# Editing an antibody Fv against an HTH dtxR-type protein

The target is an HTH dtxR-type domain-containing protein from unclassified Lachnospiraceae, possibly just one domain of it.

Target sequence: MKKKKSVEDYLKTVYILSKNKDVHGADIARAIGVSRPTVCVSLKALEEEGYILMDDAREVHLTEKGLQIAEETYERHNTLC

Starting Fv, numbered sequentially along each chain: VH: EVQLVESGGGLVQPKGSLKLSCAASGFLFTYLNMNWVRQAPGKGLEWVARIQSKPYNYVTYYADSVKDRFTISRDDSQSMLYLQMNNLKTEDTAMYYCVRGSSAYWGQGTSVTVSS VL: DIQMTQSPASLSASVGETVTITCRASGNIDENLAWFQQKQGKSPQLLVYNADDLADGVPSRFSGSGSGTQYSLKINSLQPEDFGSYYCQHTNYPPYTFGGGTKLEIK

In silico complex, binder last:
């Protein structure tokens, strides 16, 4: 439960930021309010699960799998509000 | 090795059309947002257009100076970025660069000259 | 749209000096700012992203700083290879406008 919510928070954050800009780990750290090392560990895990791609310029990209979860998480939040 | 190679530049008359291409290699093109940036001779850099990656439904953005005249597009199966330029003006004369994402990688550029 | 005002437009300096180039955004860009170096006849190269993060391979004598609407690029102990043009660009949301550029010349 706690692990799934953290994953959903990361993917939603990348989704929101990516609408208008390219995203680095520092952007995610600022948005969520956690340290850069913590974000680095979480992003590596998300990449291993196929939710994101980390490129050689340190940019974070959603995969189709990651986008599906991000969109569902975003829609659920907006529906409850 | 990341490579971006532009082509399709040349001399064109005002109100003419030209289509630029950028061949990309060395990365998973379908996941990367792409941009065109231009530089008029002896002038500064000007962002022209952006196309989002497939996960973001290829949403496009344009500078006001080119809106409704230029169309950015991509072909992920061939790892190609395009810029269709219509109704060209002399002020469109520039070196045009293909740029990946947050601008860590630039091509070498292709030159466009719009002149009578 | 955000306008970027870059200063100075040109700058002369000697090898070994420290120089600072500034950019002001017409609105808050939340540290979404990049700096580029362009040598004559070459494509621009990324130096700094997110205001203060150095791109890979960029010497540590380059540093970026700033927040809100005010940003700076500092070059410590200038080297011969540092002469050229410098541009800032905001990366917050389209249009991603550039500053007007700074030409850094050897004195």
């Amino acid at each position: 439960m706690k692990k799934k919510k953290s994953v959903e928070d990361y993917l939603k954050t990348v989704y929101i930021l990516s609408k208008n800009k390219d995203v680095h780990g520092a952007d995610i750290a600022r948005a969520i309010g956690v340290s850069r090392p913590t974000v680095c560990v979480s992003l590596k895990a998300l990449e291993e699960e196929g939710y994101i791609l980390m490129d050689d310029a340190r940019e974070v990209h959603l995969t189709e799998k990651g986008l599906q979860i991000a969109e569902e998480t975003y829609e659920r939040h907006n529906t409850l509000c | 090795e990341v490579q971006l190679v532009e082509s399709g530049g040349g001399l064109v008359q005002p109100k003419g059309s030209l289509k630029l291409s950028c061949a990309a290699s060395g990365f998973l093109f379908t996941y990367l947002n792409m941009n065109w940036v231009r530089q008029a001779p002896g002038k500064g850099l000007e962002w022209v257009a952006r196309i989002q990656s497939k996960p973001y439904n290829y949403v496009t953005y344009y500078a006001d100076s080119v809106k409704d005249r230029f169309t950015i597009s991509r072909d992920d199966s061939q790892s190609m970025l395009y810029l269709q330029m219509n109704n060209l003006k002399t002020e469109d004369t520039a070196m045009y660069y293909c740029v990946r994402g947050s601008s860590a990688y630039w091509g070498q550029g292709t030159s466009v000259t719009v002149s009578s | 749209d955000i306008q970027m005002t870059q200063s100075p437009a040109s700058l002369s300096a000697s090898v070994g000096e420290t120089v600072t180039i500034t950019c002001r955004a017409s609105g808050n860009i939340d540290e979404n700012l990049a700096w580029f170096q362009q040598k004559q006849g070459k494509s621009p190269q990324l130096l700094v992203y997110n205001a203060d993060d150095l791109a890979d391979g960029v010497p540590s004598r380059f540093s970026g700083s700033g927040s809100g609407t005010q940003y700076s690029l500092k070059i410590n102990s200038l080297q011969p290879e540092d002469f050229g043009s410098y541009y800032c660009q905001h990366t917050n949301y389209p249009p991603y406008t550039f500053g007007g550029g700074t030409k850094l010349e050897i004195k």

All structures and outcomes here are computational predictions, not measurements.

## 1. Heavy Gly101, light Asp56

Heavy Gly101, grazing target Asp22 and Glu59, goes to Leu. Light Asp56, salt-bridged to target Arg58, goes to Ser.

Scoring this mutant suggests poorer binding, so the starting design remains the reference. Leucine gains nothing, serine drops the bridge, and heavy Arg100 and Ser102 lose bonds to target Asp56 and Asp22, respectively. Bulk may distort CDR-H3, though either edit could be responsible.

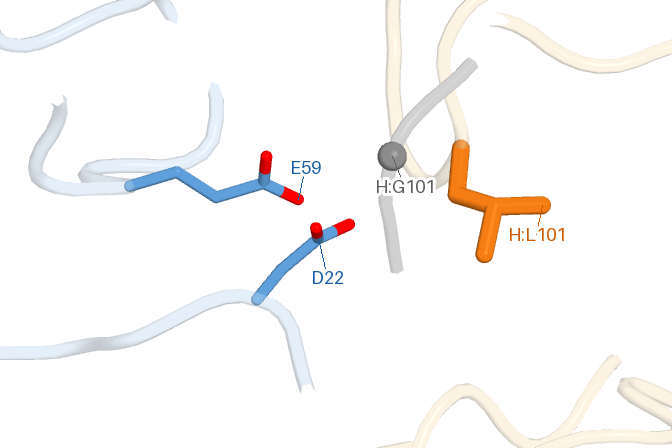
Heavy Gly101 to Leu near target Asp22 and Glu59, with the old side chain gray, the new one orange and target residues blue. Throughout, dashed lines are the polar contacts of just the one model drawn; the text counts only contacts that most of the models share.

## 2. Light Asn32 and Pro94

Light Asn32 to Gly changes a residue that hydrogen-bonds and packs against target Lys21. Light Pro94 to Asp changes one that brushes target Asn20.

The way I see it, this is a large predicted loss for binding. Neither new residue holds a contact, the pose shifts, and heavy Asn33 lets go of target Asp22. Glycine may remove an anchor, or aspartate may unsettle CDR-L3.

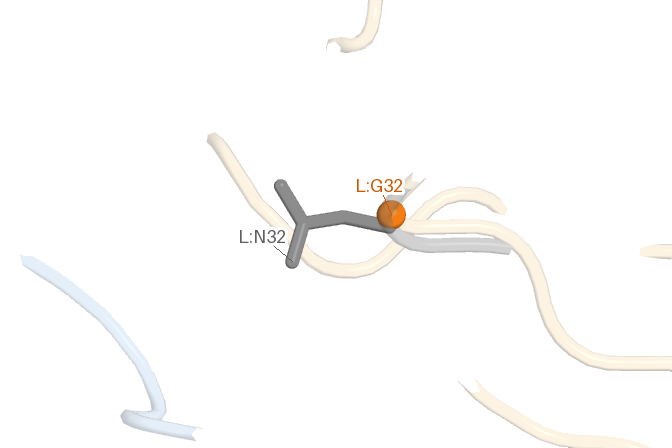
Light Asn32 to Gly, with the old binder laid onto the new pose and no target residue close enough to draw.

## 3. Heavy Ser102, light Asn32

The edits are heavy Ser102 to Gly and light Asn32 to Asp. The serine's backbone bonds to target Asp22 and Glu59, while its side chain also contacts them. The asparagine holds target Lys21.

Note: this mutant is expected to strengthen the complex, and it becomes the reference. Glycine keeps both backbone bonds, so the hydroxyl looks dispensable. Aspartate bridges to target Lys21 and Arg30, which plausibly outweighs repulsion from nearby target Asp27. Neither edit is tested alone.

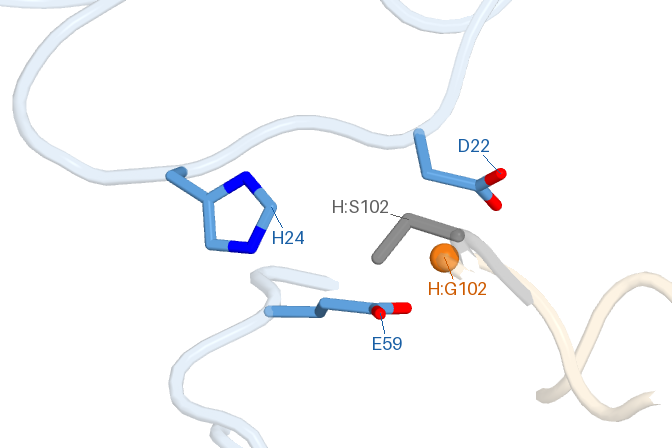
Heavy Ser102 to Gly beside target Asp22, His24 and Glu59.

## 4. Light Tyr49 and Pro94

Light Tyr49, a framework residue resting against target His24, goes to Phe. Light Pro94, at the fringe of target Asn20, goes to Ala.

Scoring suggests essentially unchanged binding, and the reference stays. Phenylalanine keeps target His24 and adds packing on target Arg58, while alanine makes no steady contact. The ring probably matters more than its hydroxyl.

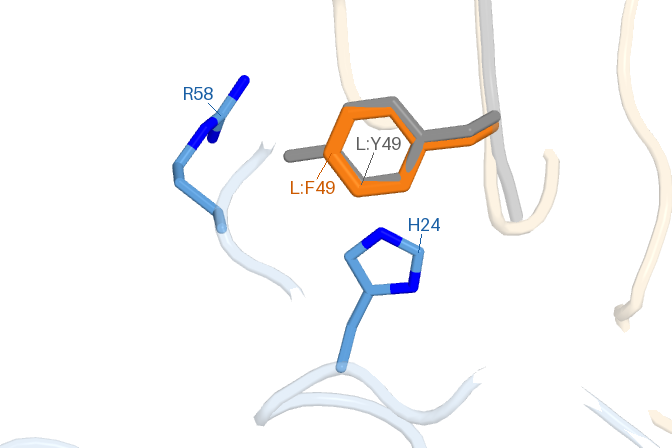
Light Tyr49 to Phe with target His24 and Arg58.

## 5. Heavy Gly102 and Tyr105

Heavy Gly102, backbone-bonded to target Asp22 and Glu59, goes to Glu. Heavy Tyr105, which packs on and hydrogen-bonds to target Asp56, goes to Ser.

I read this as a large predicted loss for binding. Glutamate puts a negative charge beside two target acids and keeps only the backbone bond to Glu59. Serine hardly reaches target Asp56, and heavy Arg100 loses its bridge to target Asp55. Repulsion and lost packing could both contribute.

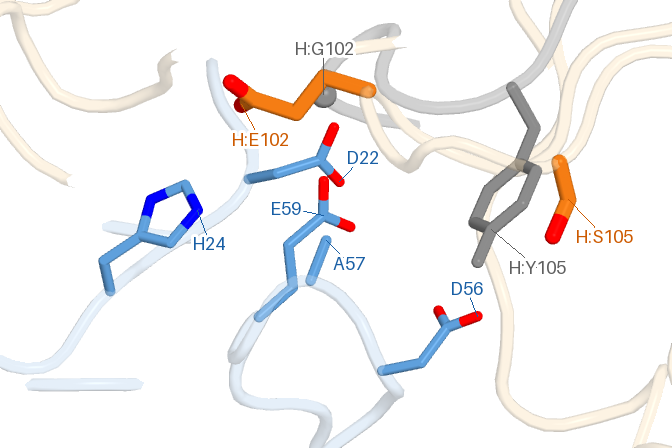
Heavy Gly102 to Glu and Tyr105 to Ser, with target Asp22, Asp56 and Glu59.

## 6. Heavy Gly101 and Tyr105

Heavy Gly101 to Ile adds bulk at the edge of target Asp22 and Glu59. Heavy Tyr105 to Gln replaces the ring lying against target Asp56.

Note: the pair is expected to weaken the complex, so it is dropped. Glutamine preserves the hydrogen bond but not the packing, isoleucine adds no real contact, and heavy Tyr31 loses target Thr63 and Glu64. Both mutants with bulk at heavy 101 fall behind, hinting that the loop prefers glycine.

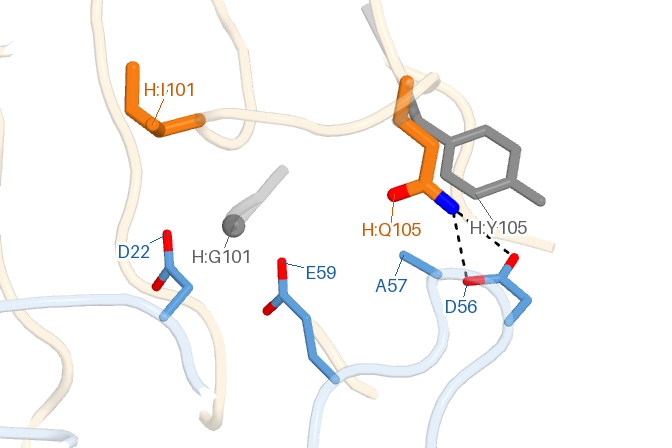
Heavy Tyr105 to Gln and Gly101 to Ile, with target Asp22, Asp56 and Glu59.

## 7. Heavy Arg50 and Tyr105

Heavy Arg50 in CDR-H2, salt-bridged to target Asp22, goes to Ile. Heavy Tyr105, partner of target Asp56, goes to Val.

Scoring suggests much poorer binding. No reliable pose emerges, so there are no new contacts to interpret. My inference is that two aliphatic side chains leave both target carboxylates short of polar partners.

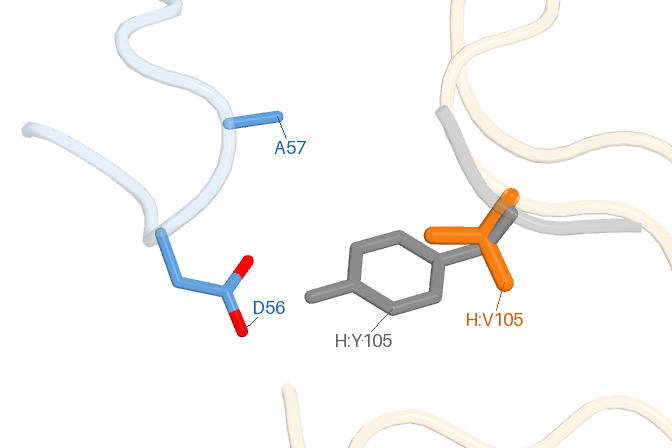
Heavy Tyr105 to Val, laid onto the earlier design's pose beside target Asp56 and Ala57.

## 8. Light Asp32 and Asp56

Light Asp32, bridging target Lys21 and Arg30, goes to Thr. Light Asp56, bridging target Arg58, goes to Ser.

The way I see it, this is a predicted non-event for binding, and neither edit is kept. Threonine hydrogen-bonds to target Lys21, while light Asp30 takes over both CDR-L1 bridges, probably compensating. Serine again loses target Arg58, so that bridge appears expendable. This points toward heavy Leu101 as the trouble in mutant 1, without proving it.

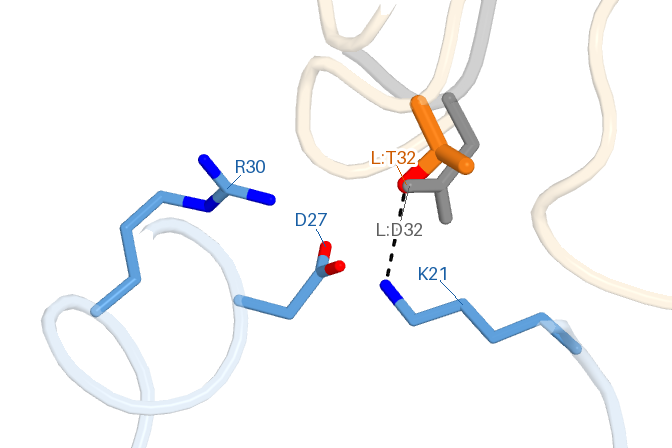
Light Asp32 to Thr near target Lys21, Asp27 and Arg30.

## 9. Heavy Leu32 and Tyr105

Heavy Leu32, packed against target His61, goes to Ile. Heavy Tyr105, bonded and packed against target Asp56, goes to Thr.

Note: this mutant is expected to weaken the complex greatly. Isoleucine retains target His61, but threonine only skims target Asp56. Heavy Asn33 also loses target Asp22, and light Glu31 loses target Arg30. I suspect the shorter side chain at heavy 105, as with serine and valine.

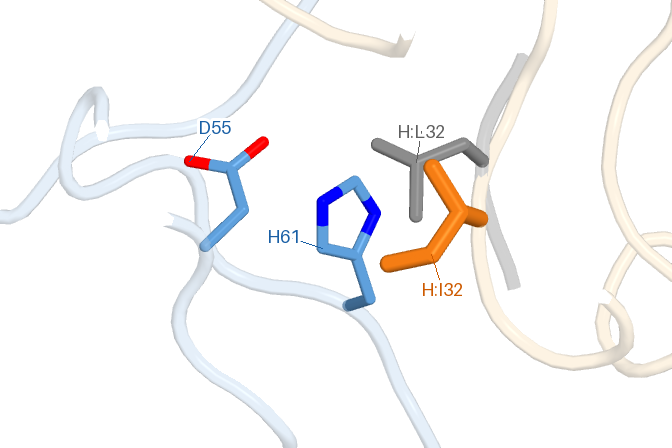
Heavy Leu32 to Ile with target Asp55 and His61.

## 10. Heavy Leu32, light Ala55

Heavy Leu32, against target His61, again goes to Ile, now with light Ala55 to Glu. The alanine has no steady target contact.

Scoring suggests about the same binding, so the reference holds. Isoleucine still packs on target His61, and glutamate bridges to target Arg58 without evident benefit. Isoleucine seems tolerated, which strengthens the case against heavy Thr105 in mutant 9.

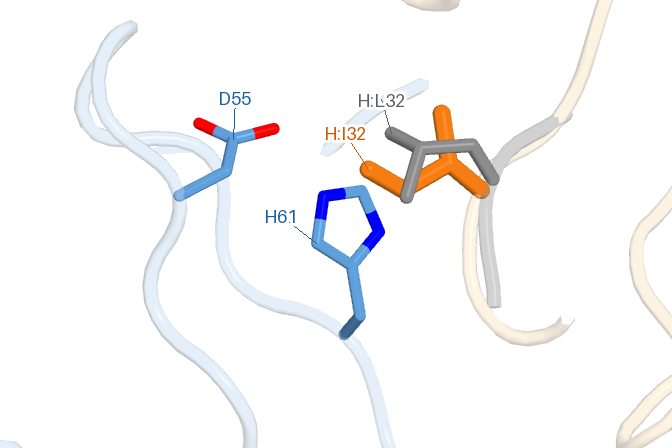
Heavy Leu32 to Ile beside target His61 and Asp55.

## 11. Heavy Arg50, light Asp53

Heavy Arg50 goes to Gln and light Asp53 to Tyr. The old residues form salt bridges with target Asp22 and Arg36, respectively.

I see a large predicted loss for binding, again without a trustworthy pose. Glutamine is polar but shorter and uncharged, so it may be no substitute for arginine. With two charge pairs removed together, I cannot divide the blame.

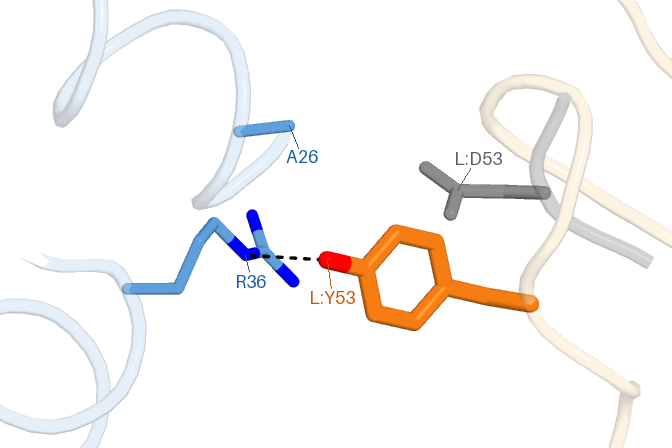
Light Asp53 to Tyr with target Ala26 and Arg36.

## 12. Heavy Tyr56, light Glu31

Heavy Tyr56, which hydrogen-bonds to target Ser18 and packs on it and target Leu62, goes to Leu. Light Glu31, bridging target Arg30, goes to Lys.

Note: the pair is expected to strengthen the complex, and both edits enter the reference. Leucine keeps only the packing on target Ser18, and lysine makes no steady contact. The contacts do not explain this gain.

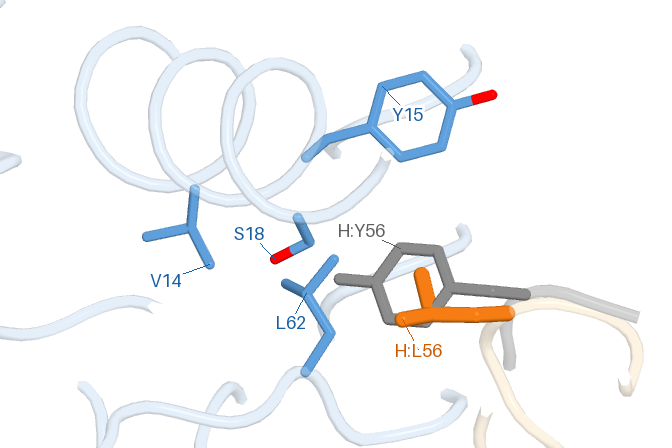
Heavy Tyr56 to Leu near target Tyr15, Ser18 and Leu62.

## 13. Heavy Tyr31 and Arg50

Heavy Tyr31 to Thr changes a residue that packs on target Leu53, Thr63 and Glu64 and hydrogen-bonds to target His61 and Glu64. Heavy Arg50 to Ile changes the partner of target Asp22.

Scoring suggests far poorer binding. Threonine makes only glancing contacts, and isoleucine none that last. Every mutant lacking heavy Arg50 fares badly, which implicates its salt bridge, though the missing aromatic ring could matter too.

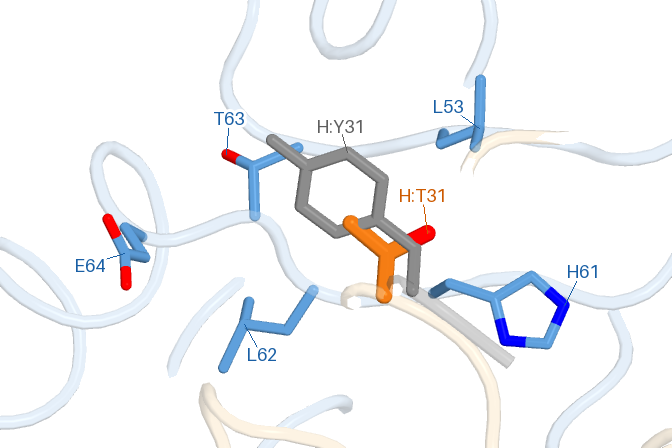
Heavy Tyr31 to Thr with target Leu53, His61, Thr63 and Glu64.

## 14. Heavy Gln52, light Tyr93

Heavy Gln52, hydrogen-bonded to the backbone of target Lys19, goes to Trp. Light Tyr93, packed on target Asn20, goes to Gln.

To me this is a predicted non-event for binding, and the reference stays. Tryptophan bonds to the backbone of target Ser18 and packs on target Lys19 and Asn20. Glutamine keeps target Asn20, but heavy Tyr61 loses its bond to target Lys19. The gains and losses may simply cancel.

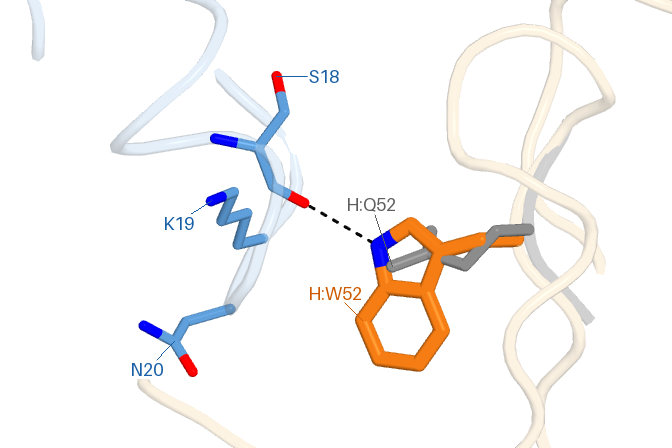
Heavy Gln52 to Trp with target Ser18, Lys19 and Asn20.

## 15. Light Asp32 and Asn50

Light Asp32, which in this reference bridges target Lys21 and sits near target Asp27, goes to Trp. Light Asn50, brushing target His24, Ala26 and Asp27, goes to Asp.

Note: this mutant is expected to weaken the complex, and it is set aside. Tryptophan packs on target Leu17 and Lys21 and hydrogen-bonds to target Asp27, but the bridge is gone. The new aspartate sits near target Asp27, so the likely net effect is losing an attraction while merely relocating a repulsion.

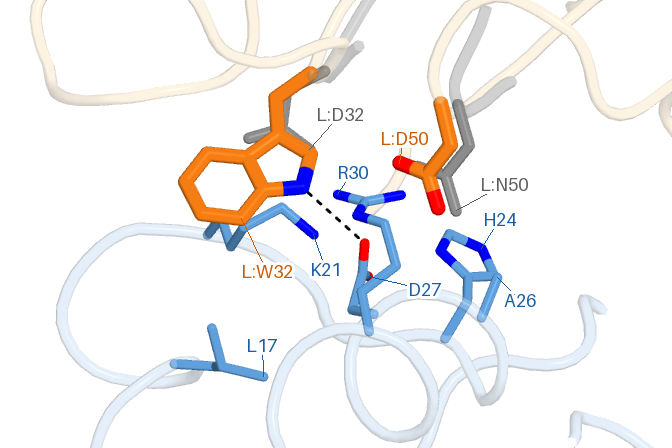
Light Asp32 to Trp and Asn50 to Asp, with target Leu17, Lys21 and Asp27.

## 16. Heavy Pro55, light Ala55

Heavy Pro55, packed on target Leu62, goes to Ile. Light Ala55, with no steady target contact, goes to Asp.

Scoring suggests better binding, and this mutant becomes the reference. Isoleucine spreads across target Leu62, Thr63, Glu64 and Leu67, while heavy Tyr31 gives up target Thr63. Aspartate makes no lasting contact. Broader hydrophobic packing is the likelier cause, although the edits are not separated.

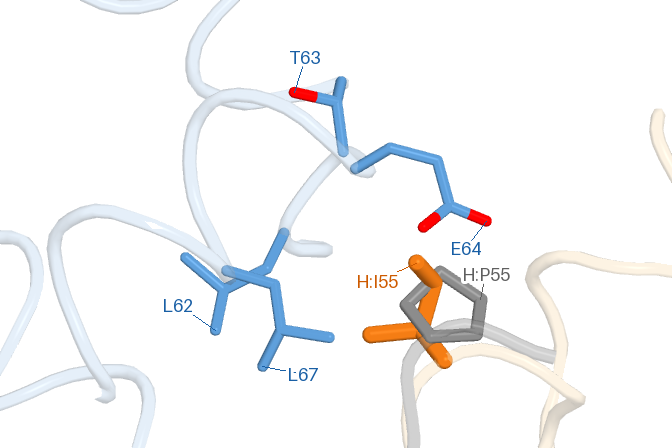
Heavy Pro55 to Ile against target Leu62, Thr63, Glu64 and Leu67.

## What this target wants

Mutant 16 is the best overall, with a confidently modelled interface and predicted binding far better than the start. It carries heavy Ile55, Leu56 and Gly102, and light Lys31, Asp32 and Asp55.

Final sequence: VH: EVQLVESGGGLVQPKGSLKLSCAASGFLFTYLNMNWVRQAPGKGLEWVARIQSKILNYVTYYADSVKDRFTISRDDSQSMLYLQMNNLKTEDTAMYYCVRGGSAYWGQGTSVTVSS VL: DIQMTQSPASLSASVGETVTITCRASGNIDKDLAWFQQKQGKSPQLLVYNADDLDDGVPSRFSGSGSGTQYSLKINSLQPEDFGSYYCQHTNYPPYTFGGGTKLEIK

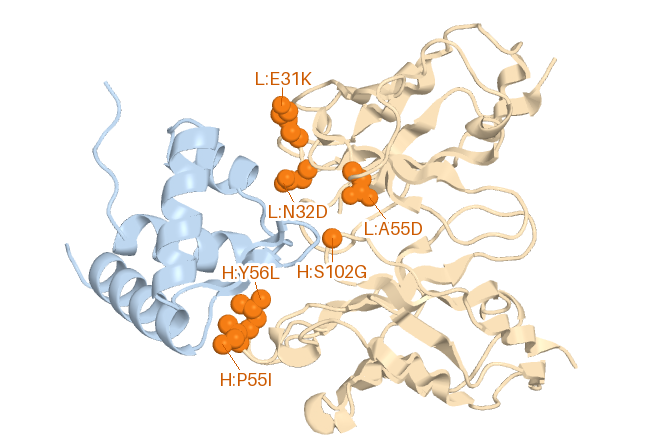
The final complex, with the target pale blue, the binder pale orange and side chains that differ from the start as orange spheres.

Because the edits come in pairs, individual preferences are inferences. The predictions favor meeting the target's acids with positive charges and hydrogen-bond donors: heavy Arg50 and Asn33 at target Asp22, heavy Arg100 at target Asp55 and Asp56, and heavy Tyr105 at target Asp56. They also favor glycine at heavy 101 and 102, with the latter's backbone bonding to target Asp22 and Glu59.

For packing, they favor heavy Tyr31 on target Leu53, Leu or Ile at heavy 32 on target His61, heavy Ile55 across target Leu62 and Leu67, and an aromatic ring at light 49 on target His24. Target Lys21 and Arg30 suit an acid in CDR-L1, and light Asp53 pairs with target Arg36. Salt bridges to target Arg58 appear optional.

The predictions argue against replacing heavy Arg50 or Tyr105, adding bulk at heavy 101, putting Gly or Trp at light 32, and placing acids at heavy 102 or light 50, where they face the target's own negative charges.